Student: The target is large ribosomal subunit protein mL49 from Cypriniformes: MNYIVTPPSLPYMIRRSRMHNVPVYSDIKHGNQHSTLLRKVEGDIWALNKDVKEFLLGLLGKEPPTQVNEVTGTIRIKGQFDKELKDWLLKKGF

The starting nanobody, numbered sequentially, is: DVQLVESGGGSVQAGGSLRLSCAASGRDFLIVSAAWFRQAPGKEREFVVAIQRVTRATSYADSVKGRFTISVDNAKDTVYLQMNSLKPEDTAVYYCAAKILNVYTGGKKEYWGLGTQVTVSS

Predicted starting complex, target first:
Amino acid sequence: MNYIVTPPSLPYMIRRSRMHNVPVYSDIKHGNQHSTLLRKVEGDIWALNKDVKEFLLGLLGKEPPTQVNEVTGTIRIKGQFDKELKDWLLKKGF
Amino acid sequence: DVQLVESGGGSVQAGGSLRLSCAASGRDFLIVSAAWFRQAPGKEREFVVAIQRVTRATSYADSVKGRFTISVDNAKDTVYLQMNSLKPEDTAVYYCAAKILNVYTGGKKEYWGLGTQVTVSS
Repeated sequence: MNYIVTPPSLPYMIRRSRMHNVPVYSDIKHGNQHSTLLRKVEGDIWALNKDVKEFLLGLLGKEPPTQVNEVTGTIRIKGQFDKELKDWLLKKGF
Repeated sequence: DVQLVESGGGSVQAGGSLRLSCAASGRDFLIVSAAWFRQAPGKEREFVVAIQRVTRATSYADSVKGRFTISVDNAKDTVYLQMNSLKPEDTAVYYCAAKILNVYTGGKKEYWGLGTQVTVSS
């Protein structure tokens, strides 16, 4: 029997928004500087940041810069990846 | 552990249309890019069209430009090929291929379907 892949226990959690959506948003500064904001992170936000960078490296072939705010539980990612990150988080079980 | 299954093939008269589907099933994956290839009897498999997930960039073989359109429905993990203005020379087995990313490991693998027959009669 081939091994059965089950979701690993993760050291972080992401709560859904009030509208029951995964809290990933796009943002534009100065009309052309896109970023993606990941909110409502609980637990080890640096582990999530690492996993986000690994995912985007696999998807894009490069790691975009990220900024972690431990106080607000947010990660800001340079570039527009809100659709990709939402889909990724849903696939991870959030 | 991902499986690609094509559907929507069949017989149609020249000038007609068909829509092929390629459903990806399994766990913990995302489609990174997808492509359709085709193989007519006695001929080598040839590239038809590809699409990239992030950029949505498409590449079409010259023989199908303007007639075929590729798309991806990421919510359904399904790749489509809309084929319009079909010609008898489009008759072939159509294969779906996809590069698939594992959401936990970040590893990418290429998967192929078993193919679906398209027959275009004069």

Tutor: All structures and outcomes here are computed predictions, not measurements.

Student: The first candidate is V54W in the binder's CDR2, where valine packs against target L59, L60 and E84. Does the model have it binding better?

Tutor: Yes, better, so it carries forward. Tryptophan trades target L60 for K83 and D87, hydrogen-bonding to the latter. Its broader surface probably outweighs a lost hydrogen bond at binder Y104.

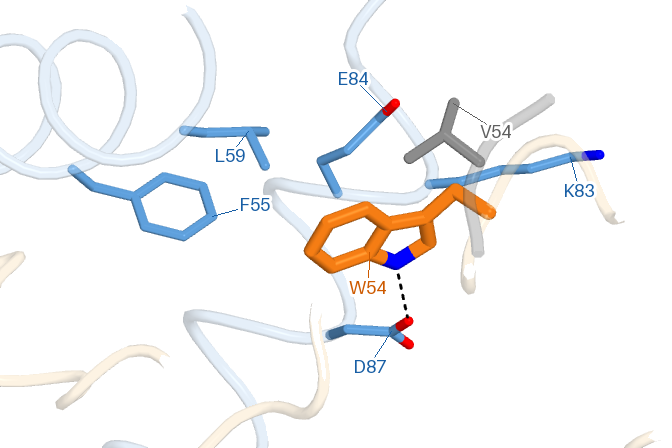
V54W near target L59, K83, E84 and D87, with the old binder laid onto the new pose (old side chain gray, new orange, target blue). Only one of the repeated predictions is pictured each time, with dashes for its possible hydrogen bonds; the text counts only contacts that most of the models share.

Student: K108 in CDR3 hydrogen-bonds to the backbone of target G58. Is K108Y likely to harm binding?

Tutor: Yes, likely very harmful. No reliable pose emerges; perhaps a rigid ring fits poorly against that backbone.

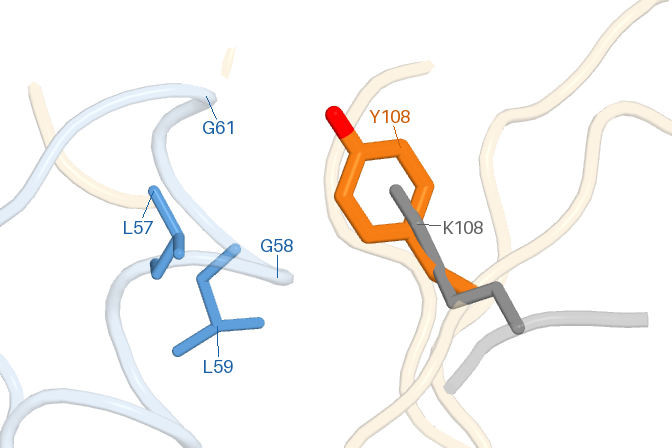
K108Y near target G58 and L59.

Student: R53 in CDR2 forms a salt bridge with target D87. Is R53Y predicted to bind more strongly?

Tutor: No, it appears far weaker. Tyrosine cannot keep the charge pairing, but without a trustworthy pose the cause remains uncertain.

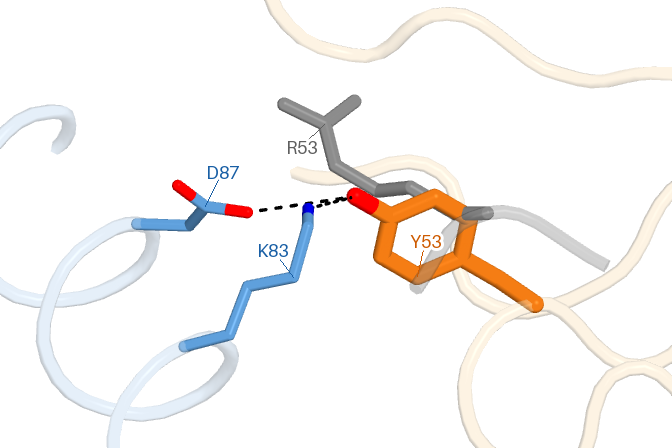
R53Y near target K83 and D87.

Student: In CDR1, F29 grazes target K91, L30 packs against F55, D87, W88 and K91, and V32 meets L59. In CDR3, G106 skims target E54 and G58. Are F29S, L30Y, V32W and G106Y together an upgrade?

Tutor: No, a predicted downgrade, with no dependable pose. Three new rings may crowd the interface, but no single edit can be blamed.

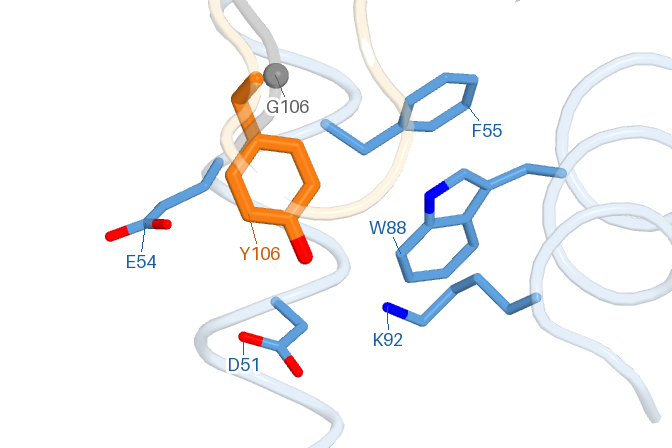
G106Y near target D51, E54, F55 and W88.

Student: How would you classify G106H, replacing that same lightly touching glycine?

Tutor: Strongly affinity-enhancing in the prediction, and now the best design so far. Histidine packs against target D51, E54, F55 and W88 and hydrogen-bonds to E54. Binder F29 and K108 gain hydrogen bonds to target K91 and L59. The added contacts may help, as may replacing a floppy glycine.

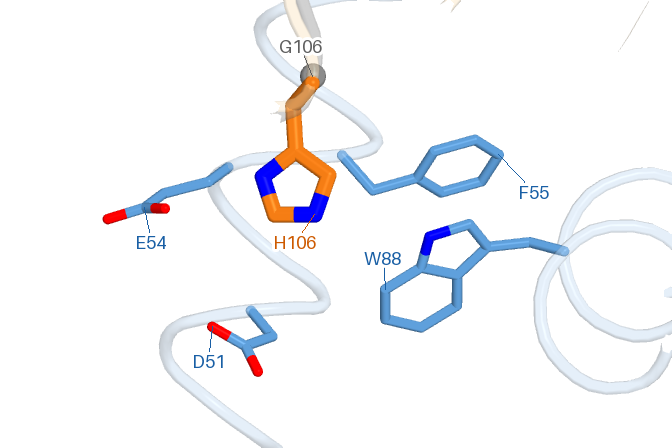
G106H near target D51, E54, F55 and W88.

Student: Next come L30I, R53G, L101V and Y104F. L30 still touches target F55, D87, W88 and K91, and R53 pairs with D87. In CDR3, L101 packs on target F55 and L59, and Y104 on L10 and K92, hydrogen-bonding to K92's backbone. Is predicted binding better?

Tutor: No, worse. I30 loses target W88 and K91, V101 loses L59, and both the salt bridge and the tyrosine's hydrogen bond go. A new bridge from binder R56 to target E84 apparently cannot offset the combined losses.

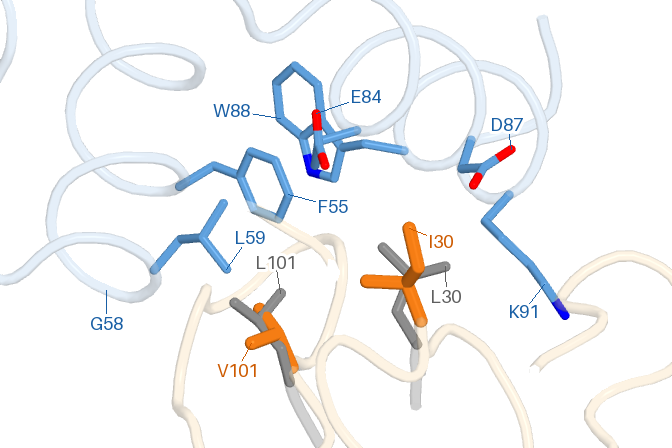
L30I and L101V near target F55, L59, W88 and K91.

Student: Is L30M alone likely to be harmful, given leucine's contacts with target F55, D87, W88 and K91?

Tutor: Yes, likely harmful. Methionine keeps the others but loses target F55, suggesting that in these surroundings it covers the hydrophobic patch less well.

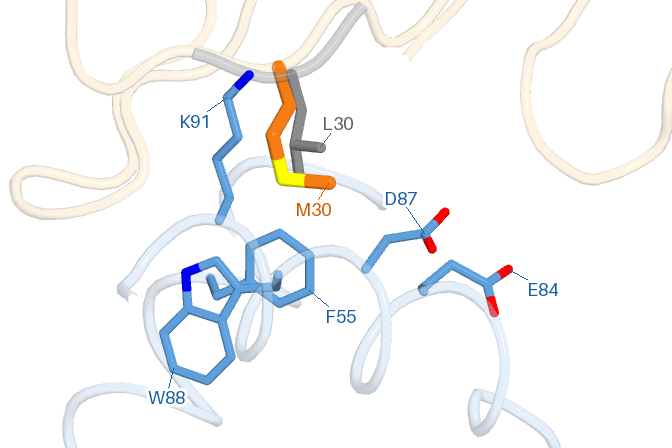
L30M near target F55, D87, W88 and K91.

Student: Consider F29M, L30F, V32L and V103G. F29's backbone bonds to target K91, L30 covers the F55 and W88 patch, and V32 touches L59. V103 in CDR3 packs on target W88, K91 and K92, with backbone hydrogen bonds to W88 and K92. Is stronger binding predicted?

Tutor: No, it appears much weaker, and the pose is uncertain. Stripping away valine's packing while enlarging CDR1 side chains could be responsible, though the effects cannot be separated.

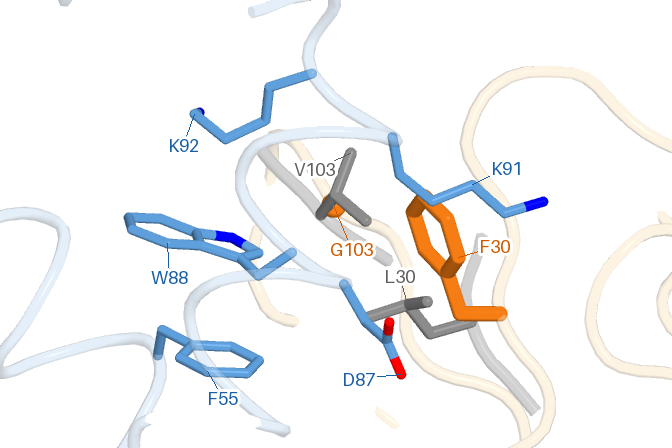
L30F and V103G near target F55, W88 and K92, with the variant laid onto the earlier design's pose.

Student: What about L30M, R53W, L101I and H106F? L30 and L101 share target F55, R53 pairs with D87, and H106 lies against D51, E54, F55 and W88. An upgrade?

Tutor: Yes, a predicted upgrade, and all four carry forward. M30 now spans target F55, L59, E84, D87 and W88, and I101 adds G58. F106 keeps histidine's packing without its hydrogen bond, while W53 makes no stable contact. Binder W54 regains target L60 but loses its bond to D87. Better joint packing may outweigh the polar losses. Methionine fared worse alone, so context seems to matter.

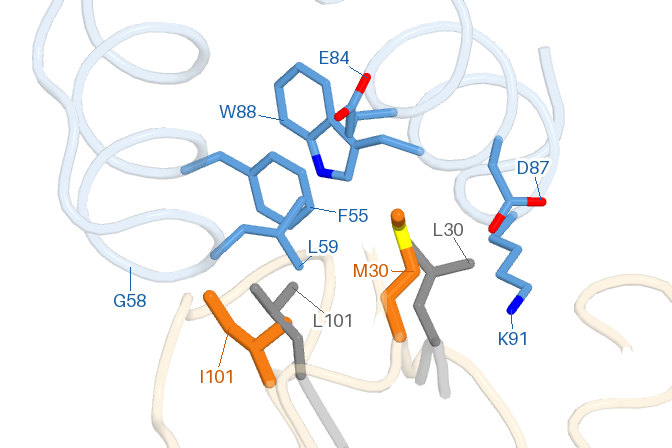
L30M and L101I near target F55, G58, L59 and W88.

Student: M30 now touches those five target residues. How would you classify M30Y?

Tutor: Sharply affinity-reducing, by prediction. Tyrosine gains target K91 but loses L59 and E84, while binder W54 loses target L60 and binder I101 loses G58 and L59. The ring probably disturbs its neighbours' fit.

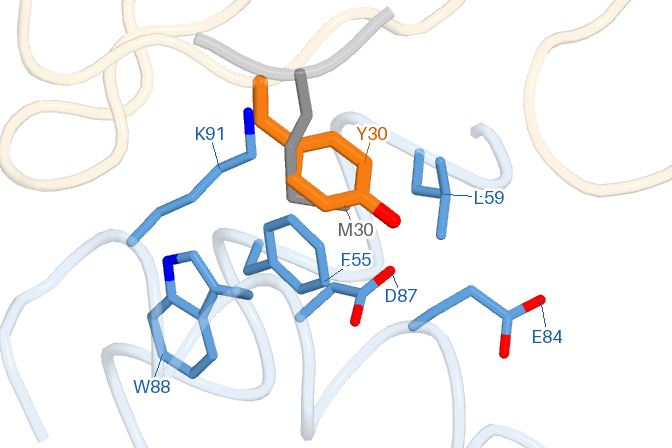
M30Y near target F55, L59, E84 and W88.

Student: F106 packs against target D51, E54, F55 and W88. Does the model favor F106G?

Tutor: No, it binds far worse in the model. Glycine makes no lasting contact, and binder I101 loses target L59. Extra loop flexibility may therefore matter beyond the missing ring.

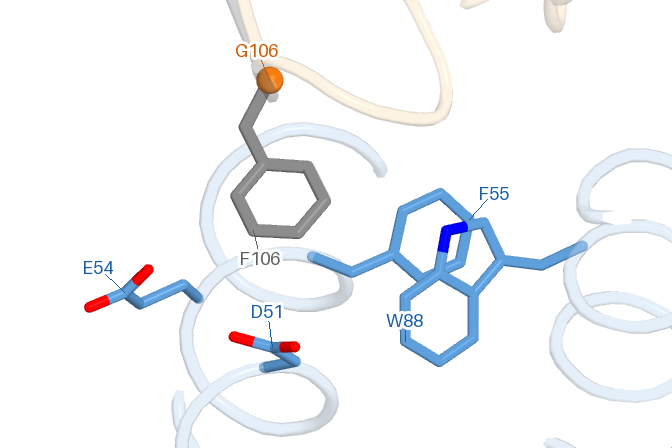
F106G near target D51, E54, F55 and W88.

Student: K108 rests on target G58 and hydrogen-bonds to its backbone. Is K108L likely to be harmful?

Tutor: No, likely neutral, and lysine stays. Leucine only brushes target G58, while binder R27 picks up target V5. The hydrogen bond looks dispensable, so its loss alone probably does not explain the tyrosine result.

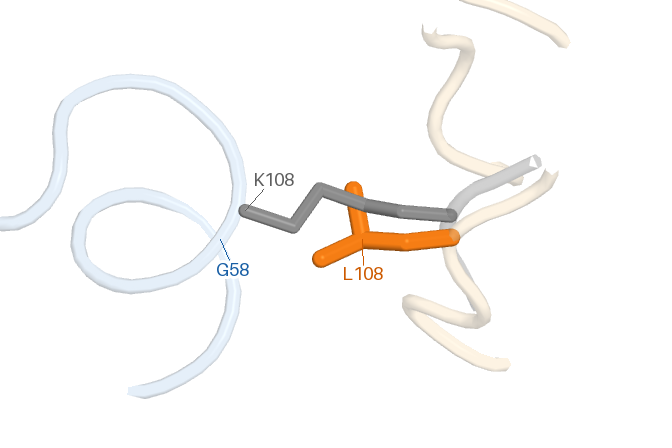
K108L near target G58.

Student: Y104 packs on target L10 and K92 and bonds to K92's backbone. Is Y104R predicted to bind more strongly?

Tutor: No, it appears comparable, so tyrosine stays. Arginine loses target L10, and binder V103 drops a hydrogen bond. But arginine preserves both tyrosine interactions with target K92, which may be enough.

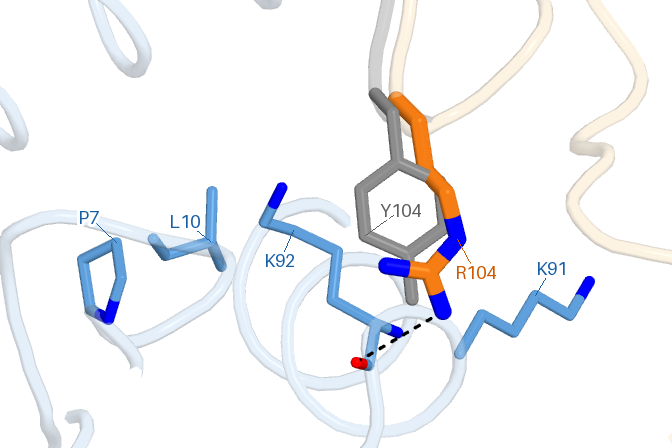
Y104R near target L10 and K92.

Student: Take F29M, M30L, V32I and W54Y. F29 bonds to target K91, while M30, V32 and W54 all meet L59, with W54 also covering L60, K83, E84 and D87. Is this an upgrade?

Tutor: No, a predicted downgrade. I32 keeps target L59, but binder L30, Y54 and I101 all lose it, and M29 hardly touches target K91. New hydrogen bonds from binder Y54 and N74 to target D87 seem insufficient to replace that packing.

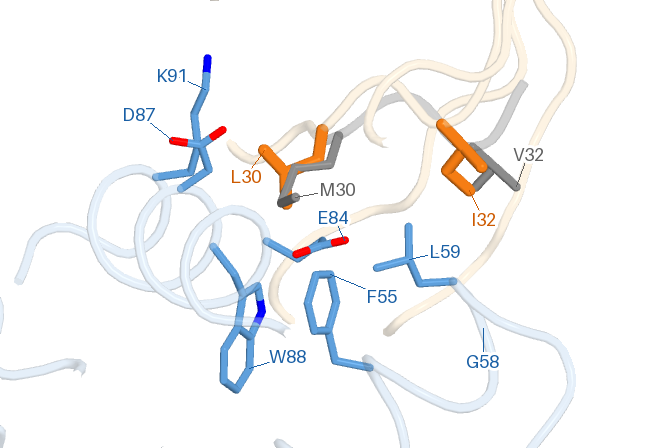
M30L and V32I near target F55, L59 and W88.

Student: How would you classify F29A, V32I, Y104K and K108M together? The old residues touch target K91, L59, L10 with K92, and G58, respectively.

Tutor: Predicted to be strongly affinity-reducing. A29 keeps the backbone bond and I32 its packing, but K104 disengages and M108 just grazes target G58. Binder M30 and I101 lose target L59, and binder W54 loses L60, suggesting a general loosening.

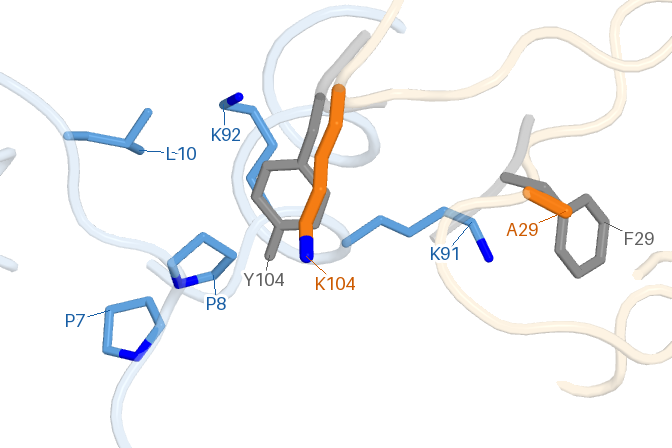
Y104K and F29A near target L10, K91 and K92.

Student: Now F29L, I31N, I101S and Y104V. F29 bonds to target K91, I31 in CDR1 brushes L59, I101 covers F55, G58 and L59, and Y104 holds L10 and K92. Is modelled binding better?

Tutor: No, far worse, with no convincing pose. Putting polar side chains beside target F55 and L59 is one plausible cause among the four edits.

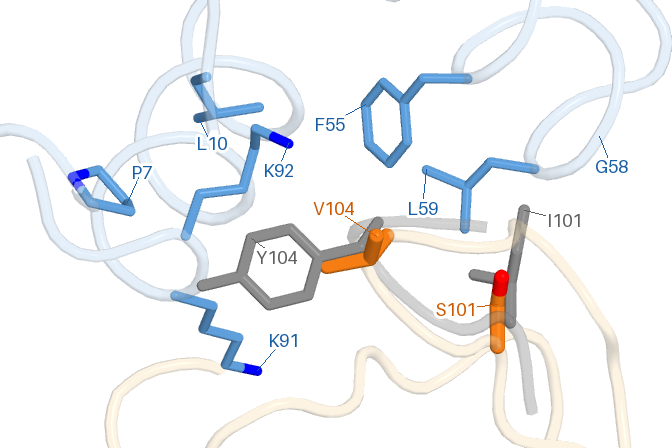
Y104V and I101S near target L10, F55, L59 and K92.

Student: D28 in CDR1 scarcely touches target K91. Is D28T likely to be harmful?

Tutor: No, likely neutral, and it is not kept. Threonine is equally peripheral, which probably explains the indifference, although binder V103 loses its hydrogen bond to target K92.

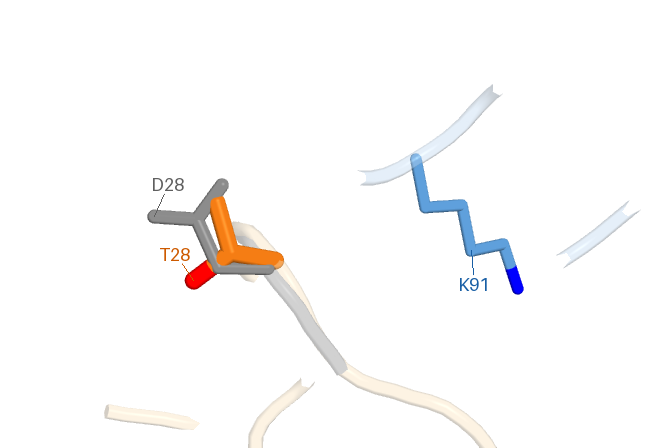
D28T near target K91.

Student: Is F106S predicted to bind more strongly, replacing the ring against target D51, E54, F55 and W88?

Tutor: No, it appears comparable, so phenylalanine stays. Serine only skims target E54 and F55, so contacts do not explain why it fares so much better than glycine. Perhaps even a small side chain restrains the loop.

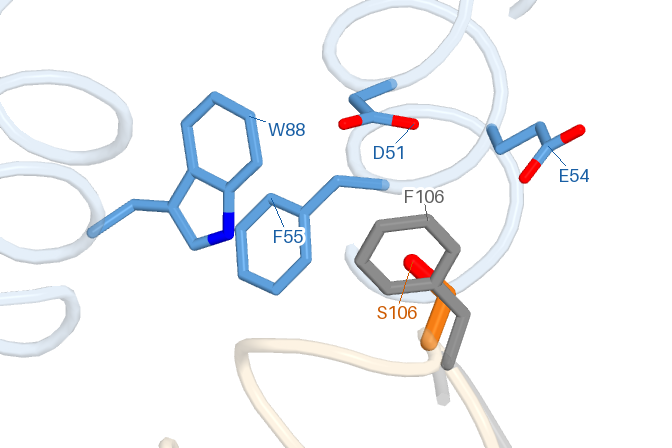
F106S near target D51, E54, F55 and W88.

Student: Which design is best overall?

Tutor: The one carrying L30M, R53W, V54W, L101I and G106F, predicted to bind far better than the start, with a confidently modelled interface: DVQLVESGGGSVQAGGSLRLSCAASGRDFMIVSAAWFRQAPGKEREFVVAIQWWTRATSYADSVKGRFTISVDNAKDTVYLQMNSLKPEDTAVYYCAAKIINVYTFGKKEYWGLGTQVTVSS

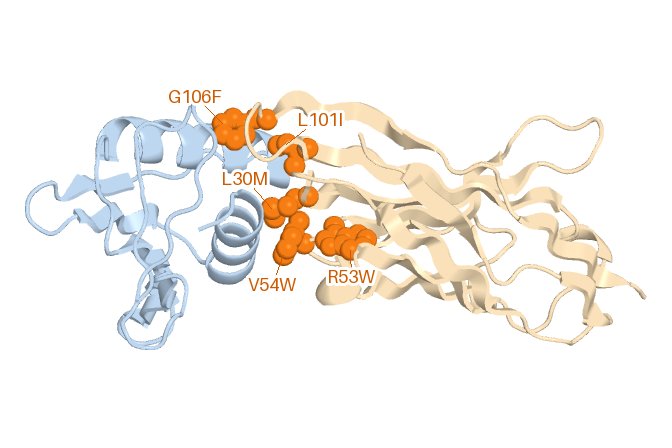
The final complex, target pale blue and binder pale orange, with side chains that differ from the start as orange spheres.

Student: What does this target want from a binder?

Tutor: The predictions favor hydrophobic packing across its helical F55, L59 and W88. In the binder, that means aliphatic side chains at 30, 32 and 101, with methionine at 30 favored only alongside its companion edits, and tryptophan at 54 reaching toward target K83, E84 and D87.

Binder V103 and either tyrosine or arginine at 104 hold the region around target K92. Backbone bonding from binder F29 and a salt bridge from framework D77 engage target K91, though neither is tested alone. Binder position 106 accepts histidine, phenylalanine or serine, while 28 and 108 allow some variation.

The predictions disfavor glycine at binder position 106, lone tyrosine edits at 30, 53 or 108, and combinations that loosen the packing around target L59.